# Mutating a nanobody against an endonuclease

The target was an endonuclease from Candidatus Roizmanbacteria, possibly a single domain of it.

Target sequence: MHYFYILRCSGNSLYCGQTTSIGRRIKEHNEDPKKSARYTWGRRPVRLVYFEEYKTLSDVLKRELEVKSWTKKKKELLVESWKAGKK

Starting nanobody, numbered sequentially along the chain: QVQLVESGGGLVQPGGSLRLSCAASGFTSSPPYMSWVRQAPGEGFEWVSSILEGGVTNDGDSAKGRFTTSRDDAKNTLYLQMSNLQPEDTGVYYCATPVFGRGGRFRWSWGQGTQVTVSS

Predicted structure:
Amino acid sequence: MHYFYILRCSGNSLYCGQTTSIGRRIKEHNEDPKKSARYTWGRRPVRLVYFEEYKTLSDVLKRELEVKSWTKKKKELLVESWKAGKK
Amino acid sequence: QVQLVESGGGLVQPGGSLRLSCAASGFTSSPPYMSWVRQAPGEGFEWVSSILEGGVTNDGDSAKGRFTTSRDDAKNTLYLQMSNLQPEDTGVYYCATPVFGRGGRFRWSWGQGTQVTVSS
Repeated sequence: MHYFYILRCSGNSLYCGQTTSIGRRIKEHNEDPKKSARYTWGRRPVRLVYFEEYKTLSDVLKRELEVKSWTKKKKELLVESWKAGKK
Repeated sequence: QVQLVESGGGLVQPGGSLRLSCAASGFTSSPPYMSWVRQAPGEGFEWVSSILEGGVTNDGDSAKGRFTTSRDDAKNTLYLQMSNLQPEDTGVYYCATPVFGRGGRFRWSWGQGTQVTVSS
């Protein structure tokens, strides 16, 4: 499985990425300076606030490109749709 | 078919402890994200905590310092260890996980809930 994900950074900004393992990737962002991203490393701690599951790399890359082109407000609306008890 | 079944609720005195379980079945792979959500009588849903594959947790304000979330992937089971329970912790506790359809769109799959009552 391939995952598109959105992280909340410490300054309230959002970071979009893709991975095959959400748990590993979140640990890397917070704990491993060599495997993290420059953007997220300087804005730790980061936490997962949204994700989607795709069967193919092609589909997840298309989604990542699409969402990265959005305004922050539009990304925030997507994060709000993540509703299992989050207010 | 994804199924989530909570257990371990009950009546406990203030200051007491409970351990809730959520048995998960019907997944094609380990769920990357699982959560605990509660609903107090007459109120909306409140997110309690979440856990990722690999054990990374994120706690809501009500859980910090009192509740511990863990998972056992060999048993496909999510746990909530609650301590120092107070009457305001009374409610129905659910586990929930996203289930994905076409185009990456998701819905939340919920268990039936387990009742926690904190009363003297």

Every structure described here, and every gain, loss or lack of change in binding, was computed rather than measured.

## 1. Positions 32 and 108

With glutamate in place of the nanobody's Pro32 and tyrosine in place of Trp108, the complex was predicted to be far weaker than that of the parent, the best design so far. In CDR1, Pro32 had rested against the target's Tyr3 and Phe51, while Trp108 in CDR3 had covered target residues Trp82, Lys83 and Ala84. The variant could not be placed reliably. A charge beside aromatic rings may have been costly, as may the smaller ring at 108.

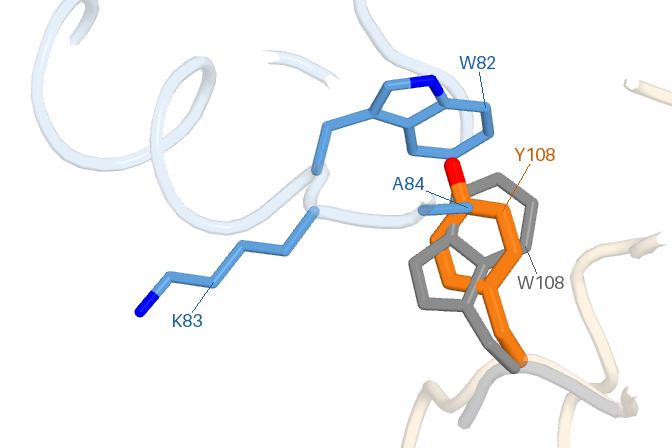
Tyrosine (orange) in place of Trp108 (gray), overlaid on the parent's pose, with target residues Trp82, Lys83 and Ala84 (blue). The close-ups each come from a single predicted structure, whose polar contacts are dashed; the discussion ignores those that don't recur across predictions.

## 2. Positions 33, 98 and 106

Predicted binding with tryptophan in place of Tyr33, isoleucine in place of Pro98 and threonine in place of Phe106 was much weaker. Tyr33 and Pro98 had both touched the target's Phe51 and Trp82, and Phe106 had lain against its Tyr50 and Trp82. No dependable pose emerged, perhaps because several partners of this aromatic patch changed shape at once.

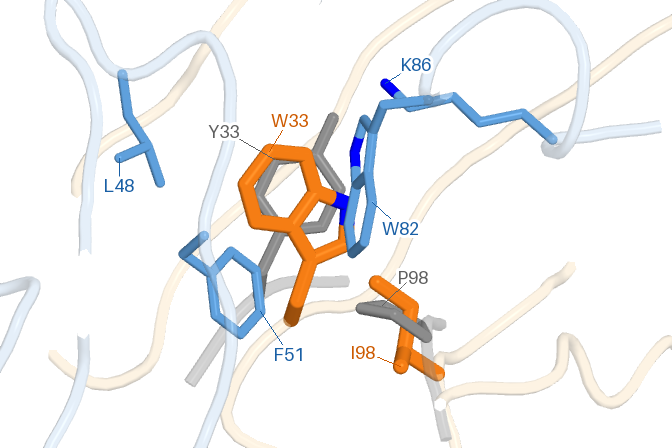
Tryptophan in place of Tyr33 and isoleucine in place of Pro98, with target residues Leu48, Phe51, Trp82 and Lys86.

## 3. Position 29

Phenylalanine in place of Ser29 had essentially no effect on predicted binding. The CDR1 serine had made no steady contact. The new ring reached the target's Met1, while framework Trp110 lost touch with the target's Ala84. The added contact brought no net benefit, and the parent was kept.

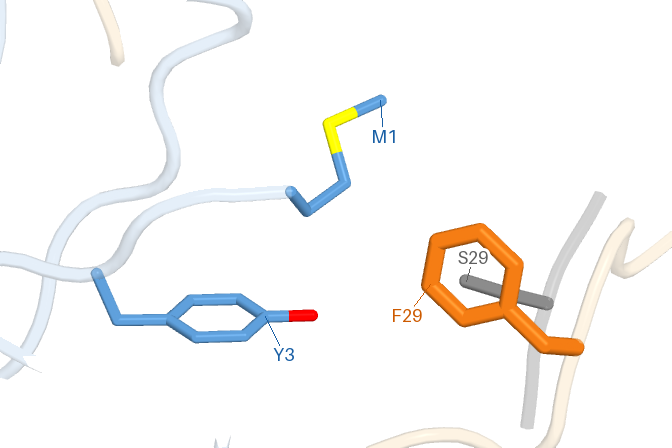
Phenylalanine in place of Ser29, with target residues Met1 and Tyr3.

## 4. Positions 31 and 100

The variant with phenylalanine in place of Pro31 and leucine in place of Phe100 was predicted to bind far less tightly than the parent. Pro31 had no regular partner, but Phe100 in CDR3 had stretched along the target strand carrying Phe51, Glu52 and Glu53. The new pose was uncertain. Leucine may have covered that strand poorly, or removing the proline may have altered CDR1.

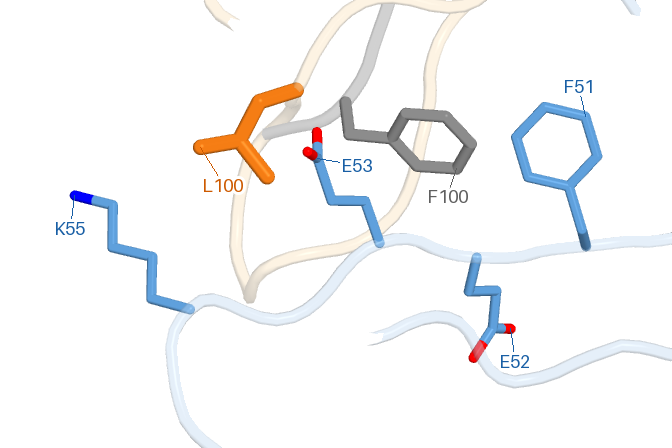
Leucine in place of Phe100, with target residues Phe51, Glu52, Glu53 and Lys55.

## 5. Position 100

Modelled binding with histidine in place of Phe100 was weaker. The phenyl ring's fit along target residues Phe51 to Glu53 gave way to an unreliable pose. Histidine is flat but smaller and more polar, so this lone mutation, in keeping with the leucine variant, suggested a preference for a broad nonpolar ring.

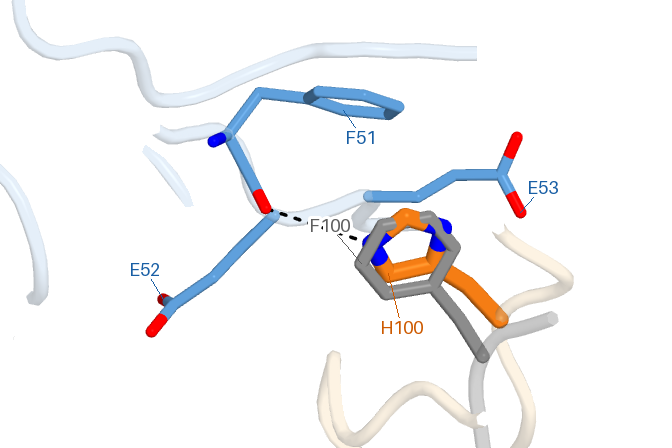
Histidine in place of Phe100, with target residues Phe51, Glu52 and Glu53.

## 6. Positions 33 and 54

Phenylalanine in place of Tyr33, together with lysine in place of Gly54, greatly weakened predicted binding. Tyr33 had sat against the target's Phe51 and Trp82, and the backbone of Gly54 in CDR2 had hydrogen-bonded to its Lys27. The variant's position was unresolved. The missing hydroxyl could have mattered, as could a positive charge brought near the target's Arg24 and Lys27.

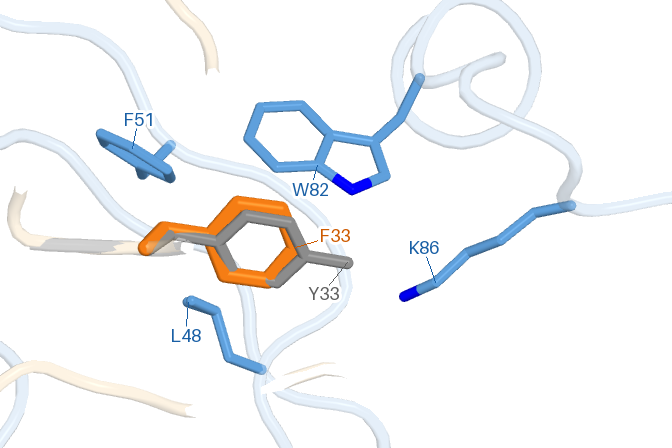
Phenylalanine in place of Tyr33, overlaid on the parent's pose, with target residues Leu48, Phe51, Trp82 and Lys86.

## 7. Position 53

The complex with aspartate in place of the nanobody's Glu53 was predicted to be tighter than the parent's. This CDR2 residue kept its hydrogen bond to the target's Ser21, and its bond to the target backbone moved from Ile22 to Gly23. Those residues begin a helix, where exposed backbone NH groups welcome a carboxylate, and the shorter side chain probably fitted more neatly. Although Trp108 lost contact with the target's Lys83, this variant became the parent.

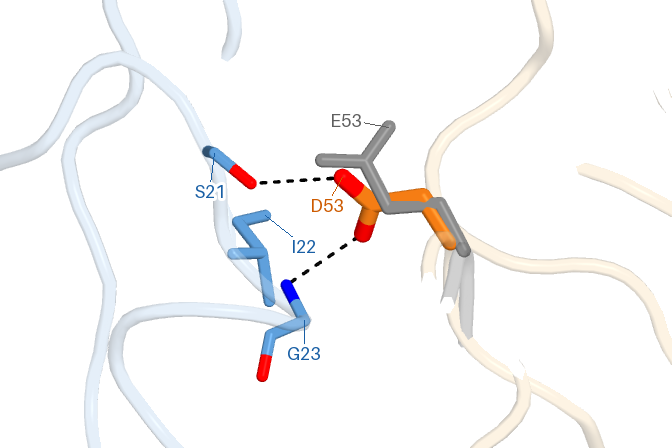
Aspartate in place of Glu53, with target residues Ser21, Ile22 and Gly23.

## 8. Position 58

Expected binding with serine in place of Asn58 was about the same. Neither side chain at this CDR2 position made steady contact with the target, which plausibly explained the indifference. Asparagine stayed.

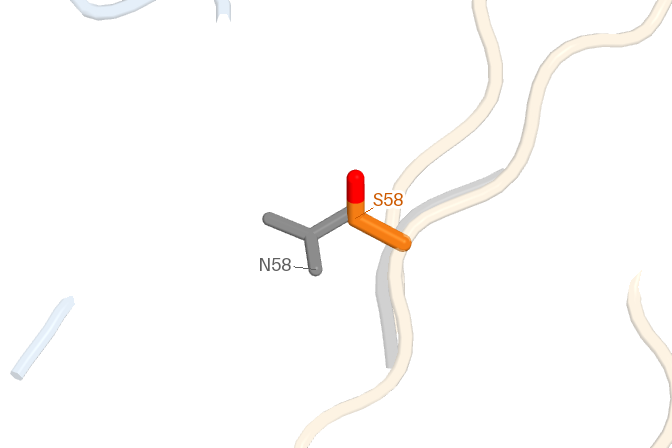
Serine in place of Asn58, with no target residue near enough to be drawn.

## 9. Position 53

Threonine in place of the nanobody's Asp53 weakened predicted binding. The hydrogen bonds to the target's Ser21 and the Gly23 backbone disappeared, leaving only a glancing contact with Gly23. A neutral hydroxyl on a short, branched side chain seemed a poor substitute for a carboxylate at the start of the helix.

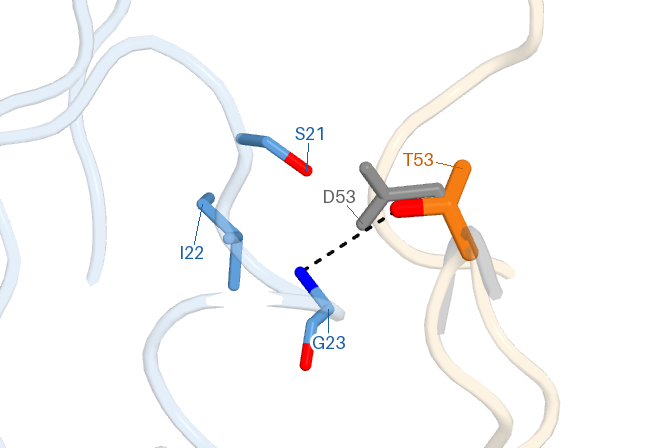
Threonine in place of Asp53, with target residues Ser21, Ile22 and Gly23.

## 10. Positions 54 and 106

With tyrosine in place of both Gly54 and Phe106, the complex was predicted to be tighter than the parent's. Gly54 had by then only grazed the target's Lys27. Tyr54 lay along the target helix at Gly23, Arg24 and Lys27, and its backbone hydrogen-bonded to Lys27. Tyr106 kept the old contacts with the target's Tyr50 and Trp82.

Elsewhere, the nanobody's Tyr33 reached Ala84, its Phe45 reached Lys87, and its Leu52 traded Ile26 for Leu48. A ring against the long arginine and lysine side chains was a plausible source of the gain, but neither mutation was tested alone. Both were carried forward.

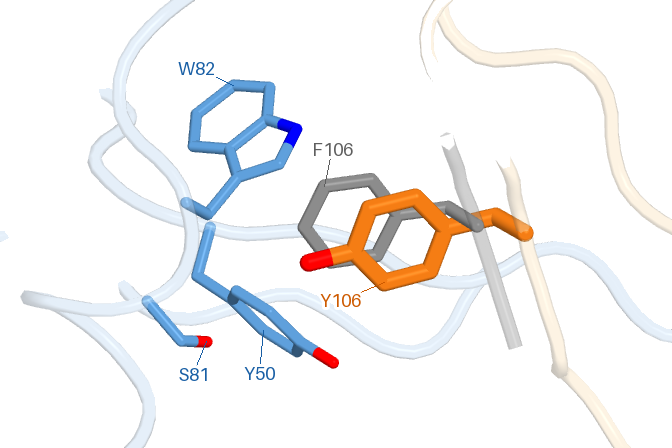
Tyrosine in place of Phe106, with target residues Tyr50, Ser81 and Trp82.

## 11. Positions 53 and 106

Computed binding with leucine in place of Asp53 and asparagine in place of Tyr106 was much weaker. No trustworthy pose was found. Leucine could not supply aspartate's hydrogen bonds to the target's Ser21 and Gly23, and asparagine offered no ring to its Tyr50 and Trp82. Either loss might have been responsible.

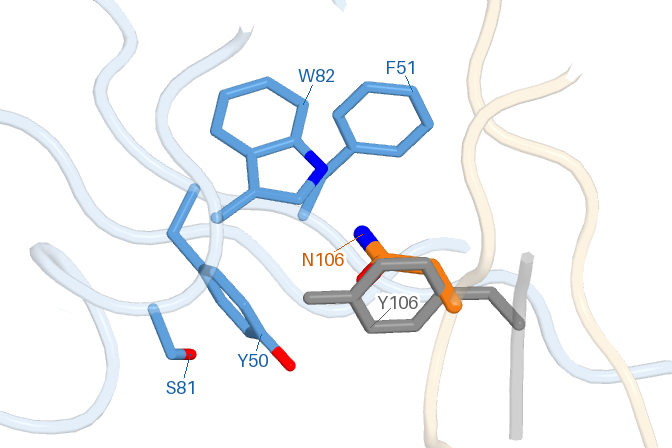
Asparagine in place of Tyr106, with target residues Tyr50, Phe51, Ser81 and Trp82.

## 12. Positions 54 and 56

Proline in place of Tyr54, combined with isoleucine in place of Val56, sharply weakened predicted binding. Both original residues had leaned on the target helix at Gly23 and Lys27, with Tyr54 also meeting Arg24. The variant's placement was uncertain. Proline removed the aromatic ring and restricts the backbone, so it may have distorted CDR2, though crowding by isoleucine was also possible.

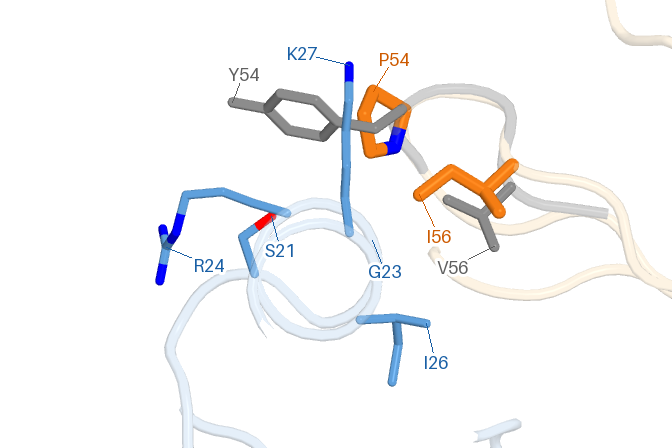
Proline in place of Tyr54 and isoleucine in place of Val56, with target residues Ser21, Gly23, Arg24, Ile26 and Lys27.

## 13. Positions 54, 56 and 58

The variant with glutamine in place of Tyr54, leucine in place of Val56 and glutamate in place of Asn58 was predicted to bind less tightly than the parent. Gln54 still touched the target's Arg24 and hydrogen-bonded through its backbone to Lys27, but covered less of the helix. Leu56 met the target's Ile26 instead of Gly23 and Lys27. Where Asn58 had brushed the target's Arg47 and Leu48, Glu58 formed a salt bridge with Lys86.

The nanobody's Asp53 and Tyr106 also gained hydrogen bonds to the target backbone, while its Tyr33, Phe45 and Leu52 lost contacts. The new polar interactions apparently did not repay the lost packing.

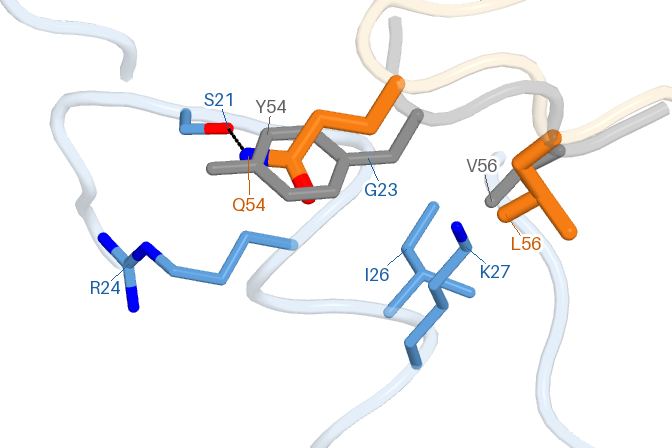
Glutamine in place of Tyr54 and leucine in place of Val56, with target residues Ser21, Gly23, Arg24, Ile26 and Lys27.

## 14. Positions 32, 52 and 53

Predicted binding with glycine in place of Pro32 and threonine in place of both Leu52 and Asp53 was far weaker, and the pose was unreliable. Pro32 had contacted the target's Tyr3 and Phe51, and Leu52 its Ile22, Gly23 and Leu48. Threonine at 53 had already been unfavorable alone, and shrinking these nonpolar side chains probably added to the cost.

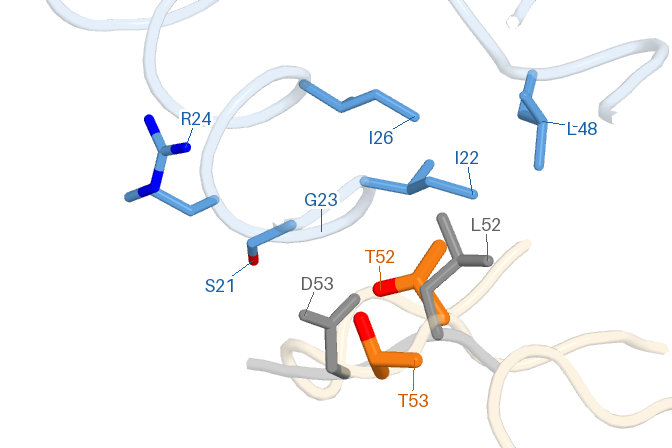
Threonine in place of Leu52 and of Asp53, overlaid on the parent's pose, with target residues Ser21 to Arg24, Ile26 and Leu48.

## 15. Positions 32, 53 and 54

Isoleucine in place of Pro32, glutamate in place of Asp53 and glycine in place of Tyr54 together weakened modelled binding. Ile32 kept the target's Tyr3 and Phe51 and added Ile22. Glu53 bonded to the target backbone at Ile22 and Gly23 but lost Ser21, and Gly54 made no lasting contact. Restoring the starting residues at 53 and 54 likely gave back earlier gains, leaving isoleucine's own effect unknown.

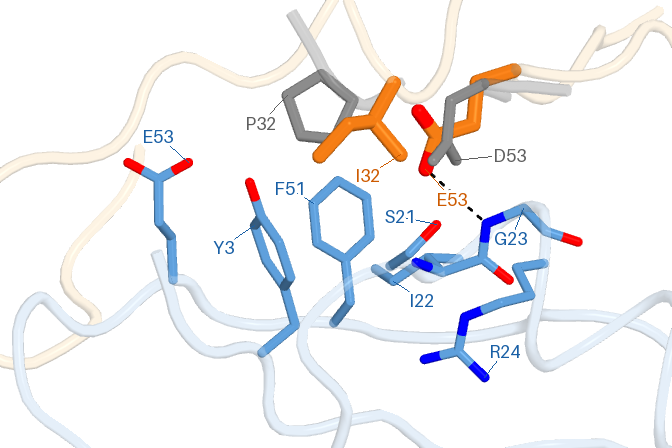
Glutamate in place of Asp53 and isoleucine in place of Pro32, with target residues including Tyr3, Ser21, Ile22, Gly23 and Phe51.

## 16. Positions 52, 58 and 96

With methionine in place of Leu52, glutamine in place of Asn58 and serine in place of Ala96, the complex was predicted to be far tighter than the parent's. Met52 kept leucine's contacts with the target's Ile22, Gly23 and Leu48. Gln58 settled against the target's Arg47 and Leu48, which asparagine had only skimmed, and hydrogen-bonded to the Leu48 backbone. In CDR3, Ser96 gave up alanine's faint contact with the target's Gly85.

Tyr54 lost its contact with Gly23 and its bond to Lys27, and Val56 also left Lys27. Glutamine's longer reach offered a plausible explanation for the gain, though the mutations were not separated. All three were carried forward.

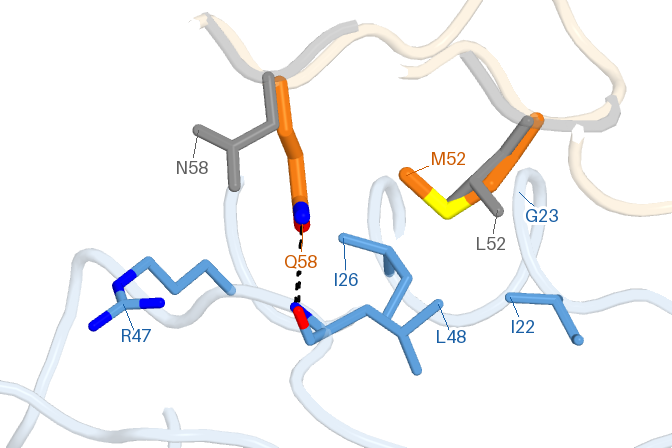
Methionine in place of Leu52 and glutamine in place of Asn58, with target residues Ile22, Gly23, Ile26, Arg47 and Leu48.

## 17. Position 58

Expected binding with isoleucine in place of Gln58 was much weaker. The hydrogen bond to the target's Leu48 backbone and the contact with Arg47 vanished, and isoleucine scarcely reached Leu48. With serine and asparagine making little contact, and glutamate drawn to Lys86, this suggested that the target strand suited a long, neutral amide.

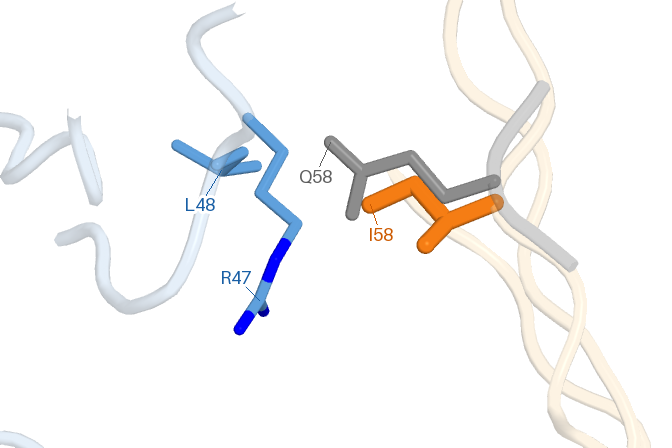
Isoleucine in place of Gln58, with target residues Arg47 and Leu48.

## 18. Positions 33 and 106

Lysine in place of both Tyr33 and Tyr106 greatly weakened predicted binding. Tyr33 had nestled against the target's Leu48, Phe51 and Trp82, and Tyr106 against its Tyr50 and Trp82. The variant could not be positioned with confidence. Flexible, charged side chains probably matched this hydrophobic surface poorly.

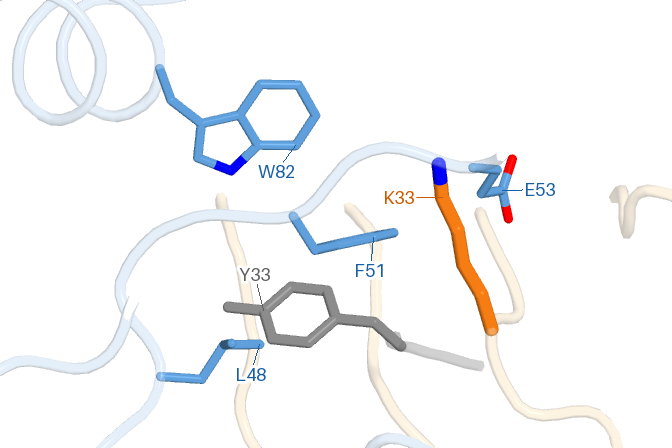
Lysine in place of Tyr33, with target residues Leu48, Phe51, Glu53 and Trp82.

## What the predictions favored

The best design was variant 16, carrying Met52, Asp53, Tyr54, Gln58, Ser96 and Tyr106. It had a confidently modelled interface and was predicted to bind far better than the starting nanobody.

Final sequence: QVQLVESGGGLVQPGGSLRLSCAASGFTSSPPYMSWVRQAPGEGFEWVSSIMDYGVTQDGDSAKGRFTTSRDDAKNTLYLQMSNLQPEDTGVYYCSTPVFGRGGRYRWSWGQGTQVTVSS

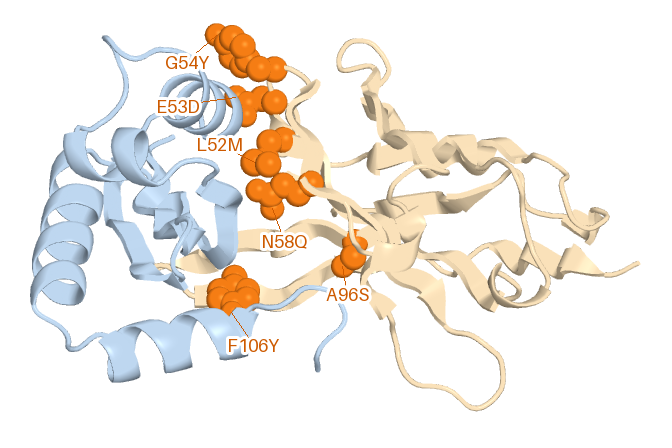
The final complex, with the target pale blue, the nanobody pale orange and the side chains that differ from the start as orange spheres.

Against the target's Tyr3, Tyr50, Phe51 and Trp82, the predictions favored rings: prolines at nanobody positions 32 and 98, tyrosine at 33, phenylalanine at 100, tyrosine or phenylalanine at 106, and tryptophan at 108. Only position 100 was mutated alone, so the other preferences were less certain. The nanobody's framework residues Val37, Phe45, Trp47 and Trp110 met the target's tail from Ala84 to Lys87, but were never varied.

In CDR2, the clearest preferences were aspartate at 53, bonding to the start of the target helix, and glutamine at 58, bonding to the backbone of the target's Leu48. Around them, the favored designs had methionine or leucine at 52 between helix and strand, tyrosine at 54 against the target's Arg24, and valine at 56 against its Gly23.

The predictions argued against putting charged or small polar side chains on the aromatic patch, removing the carboxylate at 53, introducing proline at 54, or exchanging the amide at 58 for a branched hydrocarbon.